Client: The target is a YscF-family type III secretion system protein from Succinatimonas: MEISGSSFADMIKTGMDNMSEKAEQMKEKMANISSLDSTEDQQAALLEMQFEMGQYNAVMELTANLVKSLSESIKSISQKVS

The starting antibody Fv, numbered sequentially along each chain, is: VH: QVQLQESGPGLVKPSETLSLTCTVSGGSISSGISLWGWIRQPPGKGLEWIGSISKSGITNYNPSLKSRVTISVDTSKNQFSLKMNSMTAADTAVYYCARDERRRKKDKKKSGYNYFAYWGQGTLVTVSS VL: QSALTQPPSVSGAPGQRVAISCTGSSANIVNIRYVHWYQQLPRTAPKLLIYGNDERPSGVPDRFSGSQSGTSASLVITGLQPEDEADYFCQSFNLLQFTEVFGTGTKVTVL

This is the structural model for those sequences.
Amino acid sequence: MEISGSSFADMIKTGMDNMSEKAEQMKEKMANISSLDSTEDQQAALLEMQFEMGQYNAVMELTANLVKSLSESIKSISQKVS
Amino acid sequence: QVQLQESGPGLVKPSETLSLTCTVSGGSISSGISLWGWIRQPPGKGLEWIGSISKSGITNYNPSLKSRVTISVDTSKNQFSLKMNSMTAADTAVYYCARDERRRKKDKKKSGYNYFAYWGQGTLVTVSS
Amino acid sequence: QSALTQPPSVSGAPGQRVAISCTGSSANIVNIRYVHWYQQLPRTAPKLLIYGNDERPSGVPDRFSGSQSGTSASLVITGLQPEDEADYFCQSFNLLQFTEVFGTGTKVTVL
């Protein structure tokens, strides 16, 4: 089911849920790296992990920016009232 | 040089499970950092990404399909596979496998990007009673 | 809808220039930072045409070019030839959902 809604909170939750799922996949694969048969296989697995972590970090930055945008939106509403 | 070939049944009954295999030649799934993806195209319509898998089994799925899709990889056979449960007439499409290259553009920062550099020729799957 | 928007069709005479737009949704979460383009000739599989906004793979003529700005990307075909008559799809990545997203597709007709 697609998360619907226009709020920053729904987008933040979506990002956090997907980061959690990605983190679990990465943990599972990292636990197995040392058991690979060759140094070449280990190096390839680590490079793969670097790309996965790059995506994870990009989503984390996006989510942090959404939190900041929500905070600024709330502050703007409070100042408008006063 | 890299070639991909889809194989599997062309006809599936409603409610049954589709099982497709992509065989890779001219290159190895276990080398490098490519992802391996499944994309479908209903007749006369656009492209829909189903999901992708890494050689180590890390998956990403289209959220609208995730509950009924499983993608797996067998590096010893140089193959990756798609299973899709609960097929309906709406799932009638040409199914493509593809090699998804991962890159970073030097002038841009942050995450890398990926694109489907090599495609199989596609296999039509019809869902009919 | 999380699809990237393209015009349904564009047309031109041989030798002319055509441009195809690819636009992300109004929610800026589907970022068009890196756009890729595919050509699909009739009854064939898609073929990579442009990657990383503006890179051409070996074997793709230089009359095909790509660009990206803001939430939009563009594919330009100069010196239009009859064999360019095909469907063209853009593609990018949705960071929030970790999903690949294709454009709606554009049919190029050579008059």

Consultant: Every structure and binding outcome here is a prediction from modeling, not a measurement.

Client: What does heavy Gly57→Leu do in CDR-H2?

Consultant: Computed binding holds level, so the starting design remains the incumbent. Glycine grazes target Gln25 and Lys29, leucine finds no lasting contact, and neighboring heavy Ser56 loses its backbone hydrogen bond to Lys29.

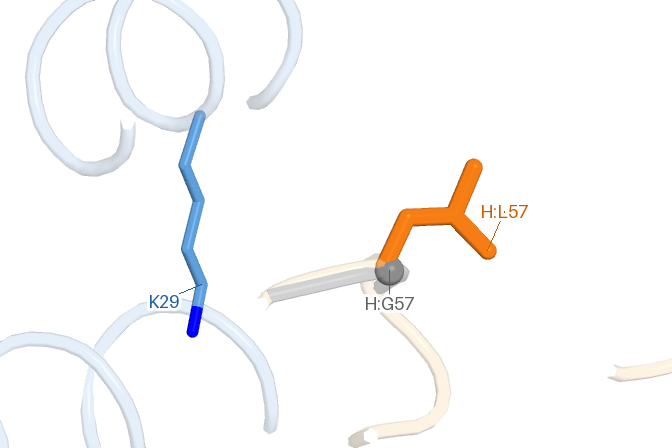
Heavy Gly57→Leu near target Lys29, with old side chains gray, new ones orange and target residues blue. In every panel, a dashed line is a polar contact in that particular model; the text goes by what most predictions agree on, which may be fewer bonds.

Client: And heavy Ser111→Lys, in CDR-H3?

Consultant: It ties in silico and is not kept. Serine skims target Gly54 and Ala58; lysine rests against Ala58, apparently adding little.

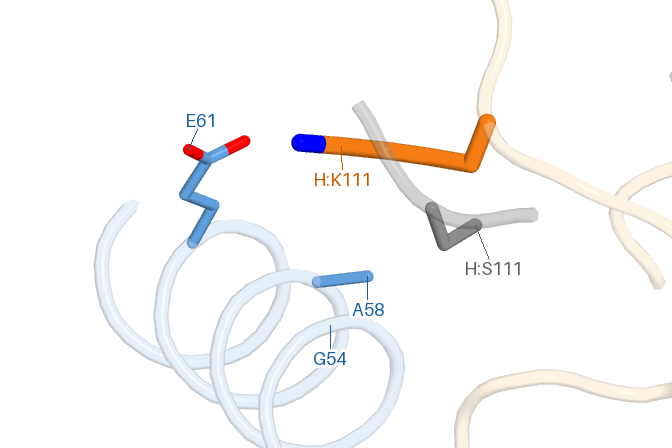
Heavy Ser111→Lys with target Gly54, Ala58 and Glu61.

Client: How about heavy Arg102→Leu + heavy Asn114→Gln + light Leu96→Pro?

Consultant: Computed binding falls sharply, and no reliable pose emerges. In the incumbent, heavy Arg102 lies against target Phe51 and pairs with Glu52, while heavy Asn114 brushes Gln55. Light Leu96, in CDR-L3, covers target Met11, Leu62 and Leu66 and makes a backbone hydrogen bond to Asn18. Losing either the charge or that hydrophobic cover could matter.

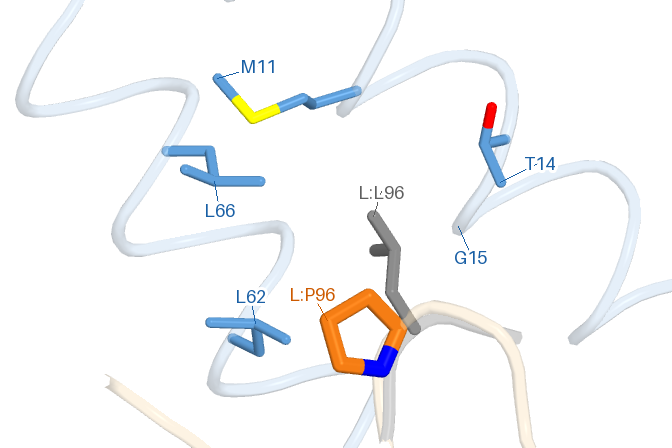
Light Leu96→Pro overlaid on the incumbent's pose, with target Met11, Leu62 and Leu66.

Client: Heavy Thr59→Pro + heavy Arg103→Tyr + light Leu95→Trp + light Leu96→Lys?

Consultant: This candidate underperforms badly in silico, with no trustworthy pose. Heavy Arg103 only grazes the target, but heavy Thr59 has a backbone hydrogen bond to target Gln25, and proline lacks a backbone NH. Tryptophan may crowd light Leu95's place on target Ala58 and Val59, and lysine brings charge to a hydrophobic patch.

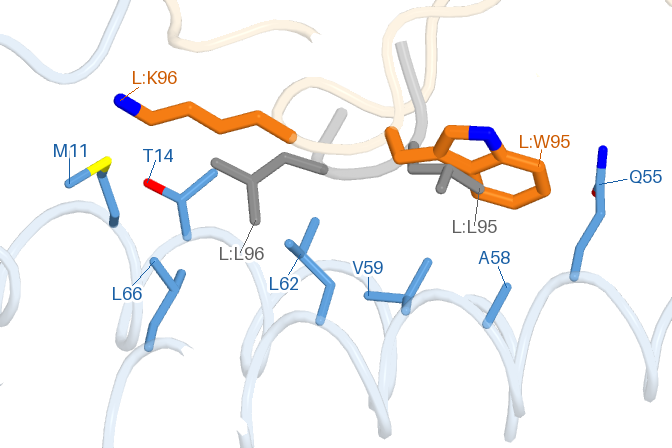
Light Leu95→Trp + Leu96→Lys overlaid on the incumbent's pose, with target Met11, Ala58, Val59 and Leu62.

Client: What about heavy Ser54→Leu, in CDR-H2?

Consultant: Computed binding goes down, and the pose becomes uncertain. Serine hydrogen-bonds to target Glu48; leucine cannot, and may be too bulky there.

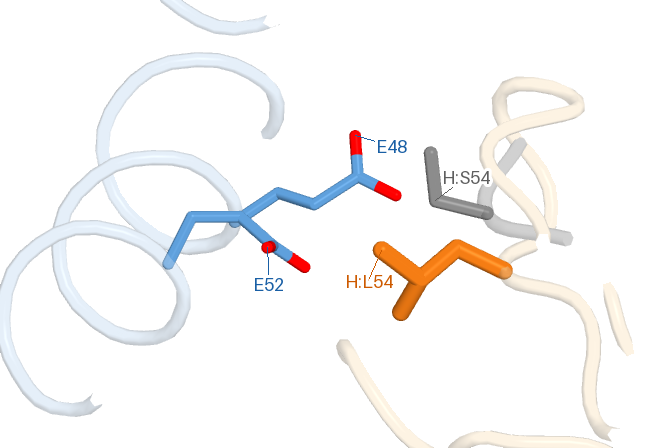
Heavy Ser54→Leu with target Glu48 and Glu52.

Client: Heavy Ile33→Thr + Asn60→Pro + Arg102→Leu + Lys110→Arg?

Consultant: Computed binding drops steeply, leaving no dependable pose. Heavy Lys110 has no stable contact, but the other changes disturb CDR-H1 Ile33's packing on target Leu47, Glu48 and Phe51, Asn60's hydrogen bond to target Lys22, and Arg102's salt bridge. No single culprit can be picked out.

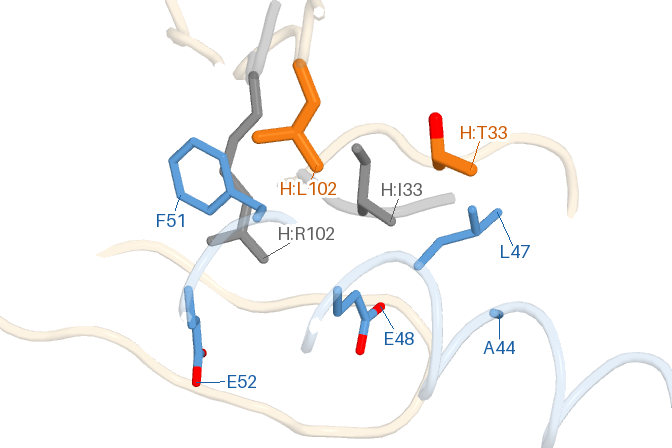
Heavy Ile33→Thr + Arg102→Leu with target Leu47, Glu48, Phe51 and Glu52.

Client: Heavy Ile33→Val + heavy Ser54→Asp + light Ile29→Leu + light Phe98→Thr?

Consultant: The result is a draw in silico, so the incumbent stays. Aspartate pairs with target Lys29 but sits near like-charged Glu48. Valine keeps only target Glu48, light residue 29 leaves target Met11, Leu62 and Leu66, and threonine retains only Asn18 of phenylalanine's partners. The contacts do not explain why these losses cost so little.

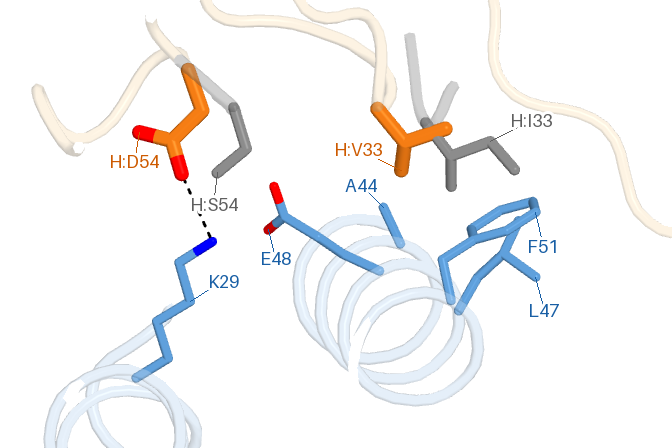
Heavy Ile33→Val + Ser54→Asp with target Lys29, Leu47, Glu48 and Phe51.

Client: Heavy Lys55→Arg, in CDR-H2?

Consultant: Computed binding goes up, making this the incumbent. Lysine leans on target Ala44, whereas arginine forms a salt bridge with Asp41. Its longer reach and broad guanidinium group probably suit that carboxylate.

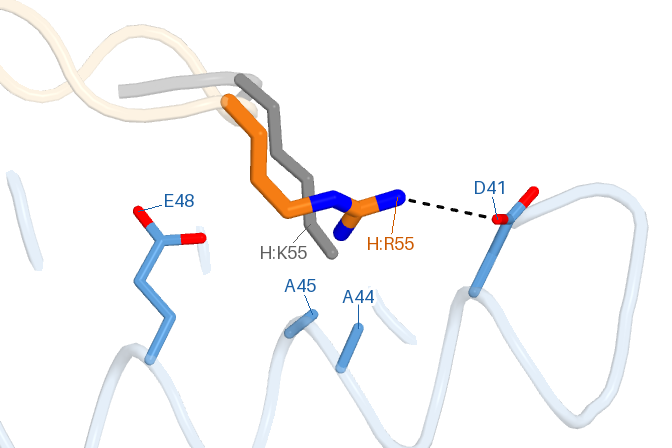
Heavy Lys55→Arg with target Asp41 and Ala44.

Client: Heavy Ser54→Tyr + heavy Arg103→Tyr + light Ser26→Arg + light Phe93→Leu?

Consultant: It underperforms by a wide margin in silico. Heavy Tyr54 lies on target Glu48 and hydrogen-bonds to Glu52, but heavy Ser56 loses its bond to Lys29 and heavy Ile58 leaves Glu52, suggesting the ring displaces its neighbors. Heavy Tyr103 finds no firm partner, light Arg26 skims target Ile3, and light Leu93 keeps target Gln55.

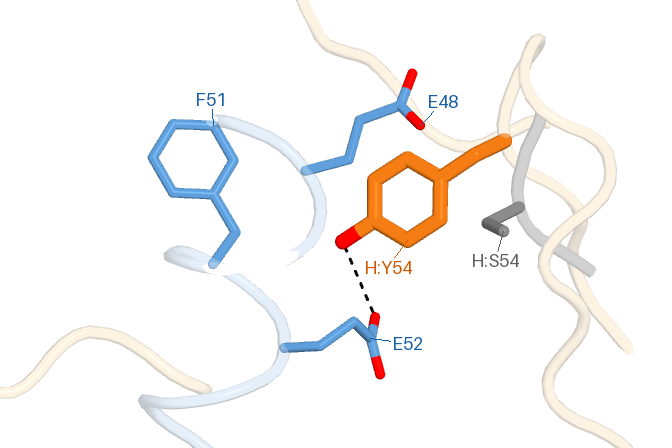
Heavy Ser54→Tyr with target Glu48, Phe51 and Glu52.

Client: Heavy Ser54→Gly + Asp100→Gly + Arg103→Lys?

Consultant: This one outperforms in silico, and all three changes carry forward. Glycine gives up serine's hydrogen bond, yet target Glu48 gains backbone bonds from heavy Arg55 and Ser56 and a salt bridge from heavy Arg102. Perhaps the loop settles closer, though heavy Ile33 and Arg104 leave target Phe51. Heavy positions 100 and 103 make little or no contact either way.

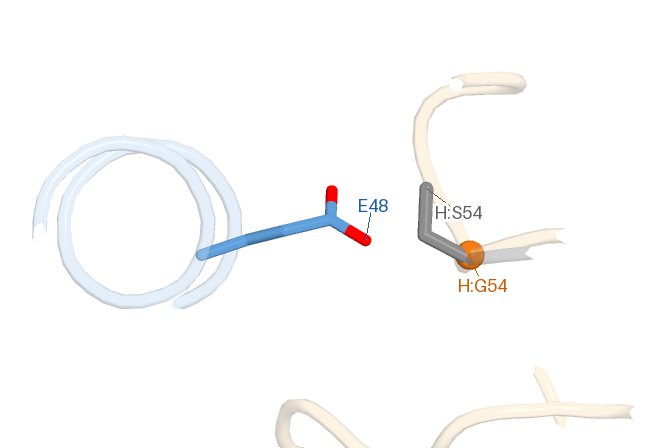
Heavy Ser54→Gly with target Glu48.

Client: Heavy Arg55→Lys + heavy Lys109→Gly + light Asn28→Ile + light Gln97→Leu?

Consultant: Computed binding declines. Lysine still bridges to target Asp41, light Ile28 gains packing on target Leu62 and Leu66, and the other two barely reach the target. Heavy Ser56 loses its backbone bond to target Lys29, but the cause of the decline is unclear.

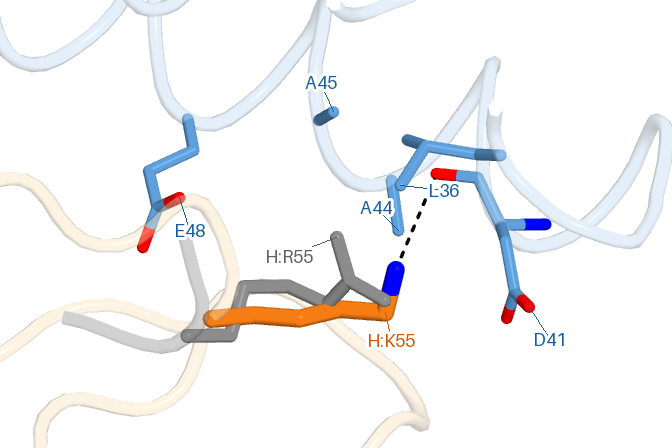
Heavy Arg55→Lys with target Asp41, Ala44 and Glu48.

Client: Heavy Gly54→Ser + Arg55→Lys + Gly100→Asp?

Consultant: Computed binding goes far down with these reversions. Lysine loses the bridge to target Asp41, serine only brushes Glu48, and heavy Ser56 loses its backbone bond there. Heavy Asp100 has no lasting contact. Heavy Lys103 remains, so it seems insufficient for the earlier gains.

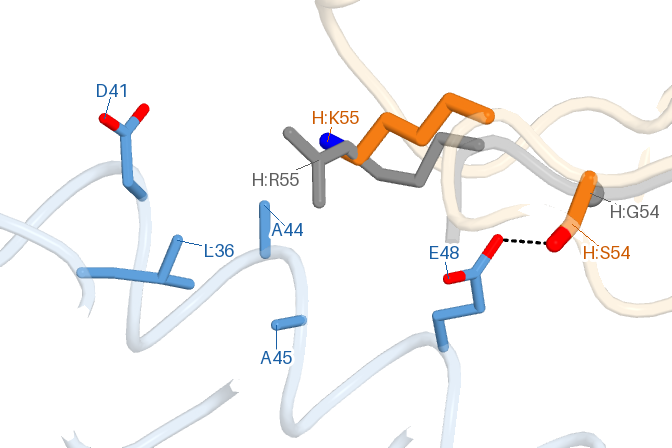
Heavy Arg55→Lys + Gly54→Ser with target Asp41, Ala44 and Glu48.

Client: Heavy Ser56→Arg + Thr59→Ile + Tyr113→Asp?

Consultant: The candidate underperforms heavily in silico. Arginine reaches target Leu36 and Ala45 but forfeits serine's bonds to Glu48, and heavy Arg55 loses its own, so the network around that glutamate probably suffers. Isoleucine preserves the backbone bond to target Gln25; aspartate drops tyrosine's faint touch on target Phe51.

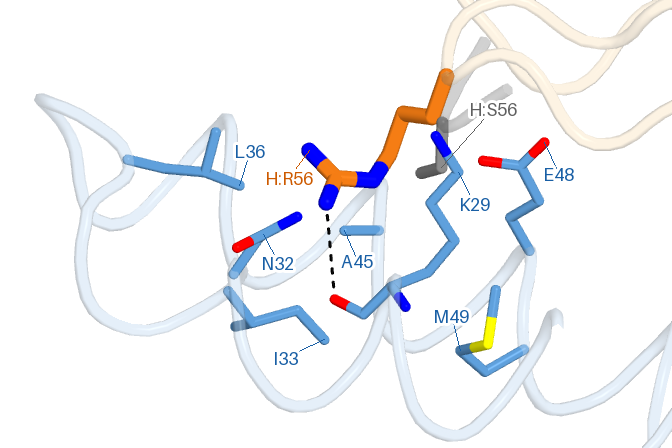
Heavy Ser56→Arg with target Lys29, Leu36, Ala45 and Glu48.

Client: Heavy Ile33→Lys + heavy Ser111→Ala + light Gln97→Leu + light Thr99→Ala?

Consultant: Computed binding rises, and this becomes the incumbent. Lysine keeps target Leu47 but not Glu48; its charge may suit the acidic surroundings, though no salt bridge appears. Alanine at heavy 111 settles on target Gln55, which light Phe93 leaves, and heavy Thr59 adds a backbone bond to target Lys22. Both light changes remain peripheral.

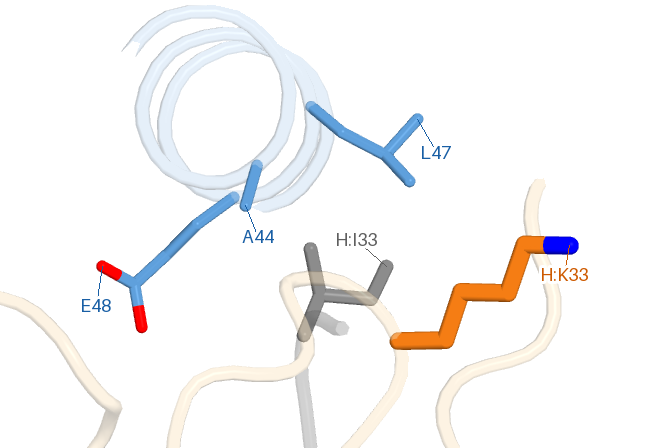
Heavy Ile33→Lys with target Ala44, Leu47 and Glu48.

Client: Heavy Lys33→Ile + Arg55→Lys + Ala111→Ser?

Consultant: In silico it underperforms, so the incumbent stands. Isoleucine regains target Glu48, but serine loses alanine's packing on target Gln55. Lysine holds target Asp41 while losing the backbone bond to Glu48. These reversions cannot be weighed separately.

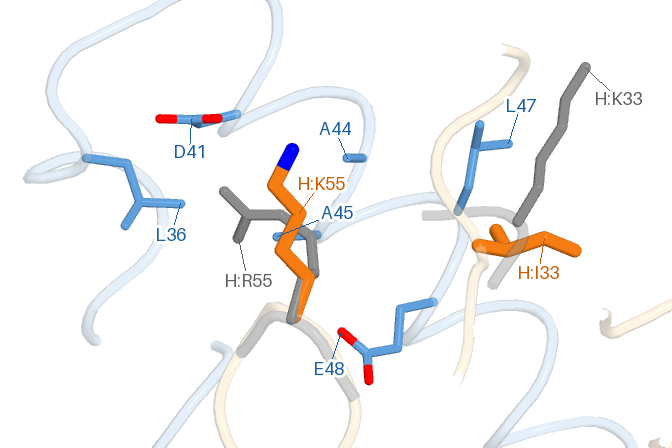
Heavy Arg55→Lys + Lys33→Ile with target Asp41, Leu47 and Glu48.

Client: Heavy Gly54→Pro + heavy Gly112→Asn + light Leu95→Gly?

Consultant: Computed binding plunges. Heavy Asn112 gains a hydrogen bond to target Phe51's backbone, but light Gly95 surrenders the packing on target Ala58 and Val59. Proline may distort CDR-H2, since heavy Arg55 loses its hold on target Ala44 and Glu48.

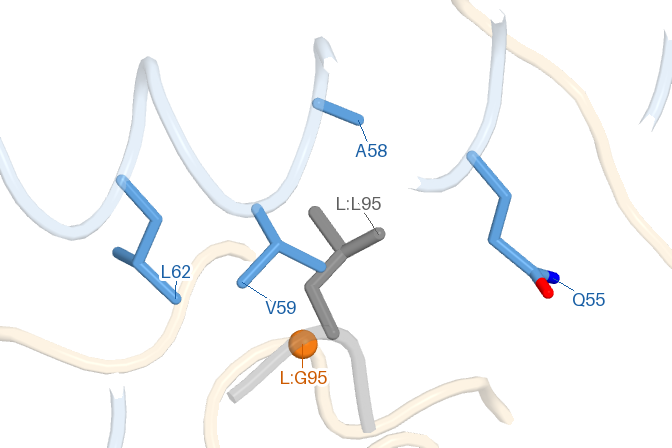
Light Leu95→Gly with target Ala58, Val59 and Leu62.

Client: Which design comes out best?

Consultant: The one carrying heavy Ile33→Lys + Ser54→Gly + Lys55→Arg + Asp100→Gly + Arg103→Lys + Ser111→Ala, with light Gln97→Leu + Thr99→Ala. It far outperforms the start in silico, with a confidently predicted interface: VH: QVQLQESGPGLVKPSETLSLTCTVSGGSISSGKSLWGWIRQPPGKGLEWIGSIGRSGITNYNPSLKSRVTISVDTSKNQFSLKMNSMTAADTAVYYCARGERKRKKDKKKAGYNYFAYWGQGTLVTVSS VL: QSALTQPPSVSGAPGQRVAISCTGSSANIVNIRYVHWYQQLPRTAPKLLIYGNDERPSGVPDRFSGSQSGTSASLVITGLQPEDEADYFCQSFNLLLFAEVFGTGTKVTVL

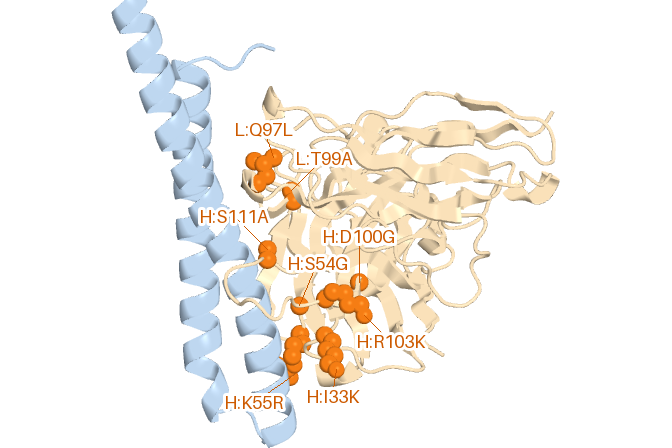
The final complex, target pale blue and binder pale orange, with changed side chains as orange spheres.

Client: What does this target want from a binder?

Consultant: The predictions favor positive charge facing its acidic helix: heavy Arg55 at target Asp41, the one change that helps when tried alone, and heavy Arg102 at Glu48 and Glu52. They favor a compact CDR-H2, with heavy Gly54 and Ser56 beside target Glu48, and polar heavy Thr59 and Asn60 at target Lys22 and Gln25. Hydrophobic light Leu95, Leu96 and Phe98 cover the surface around target Met11, Ala58, Val59 and Leu62.

They disfavor bulk at heavy 54 and, on evidence from combined changes only, arginine at heavy 56, prolines in CDR-H2, and replacing heavy Arg102 or the light leucines at 95 and 96.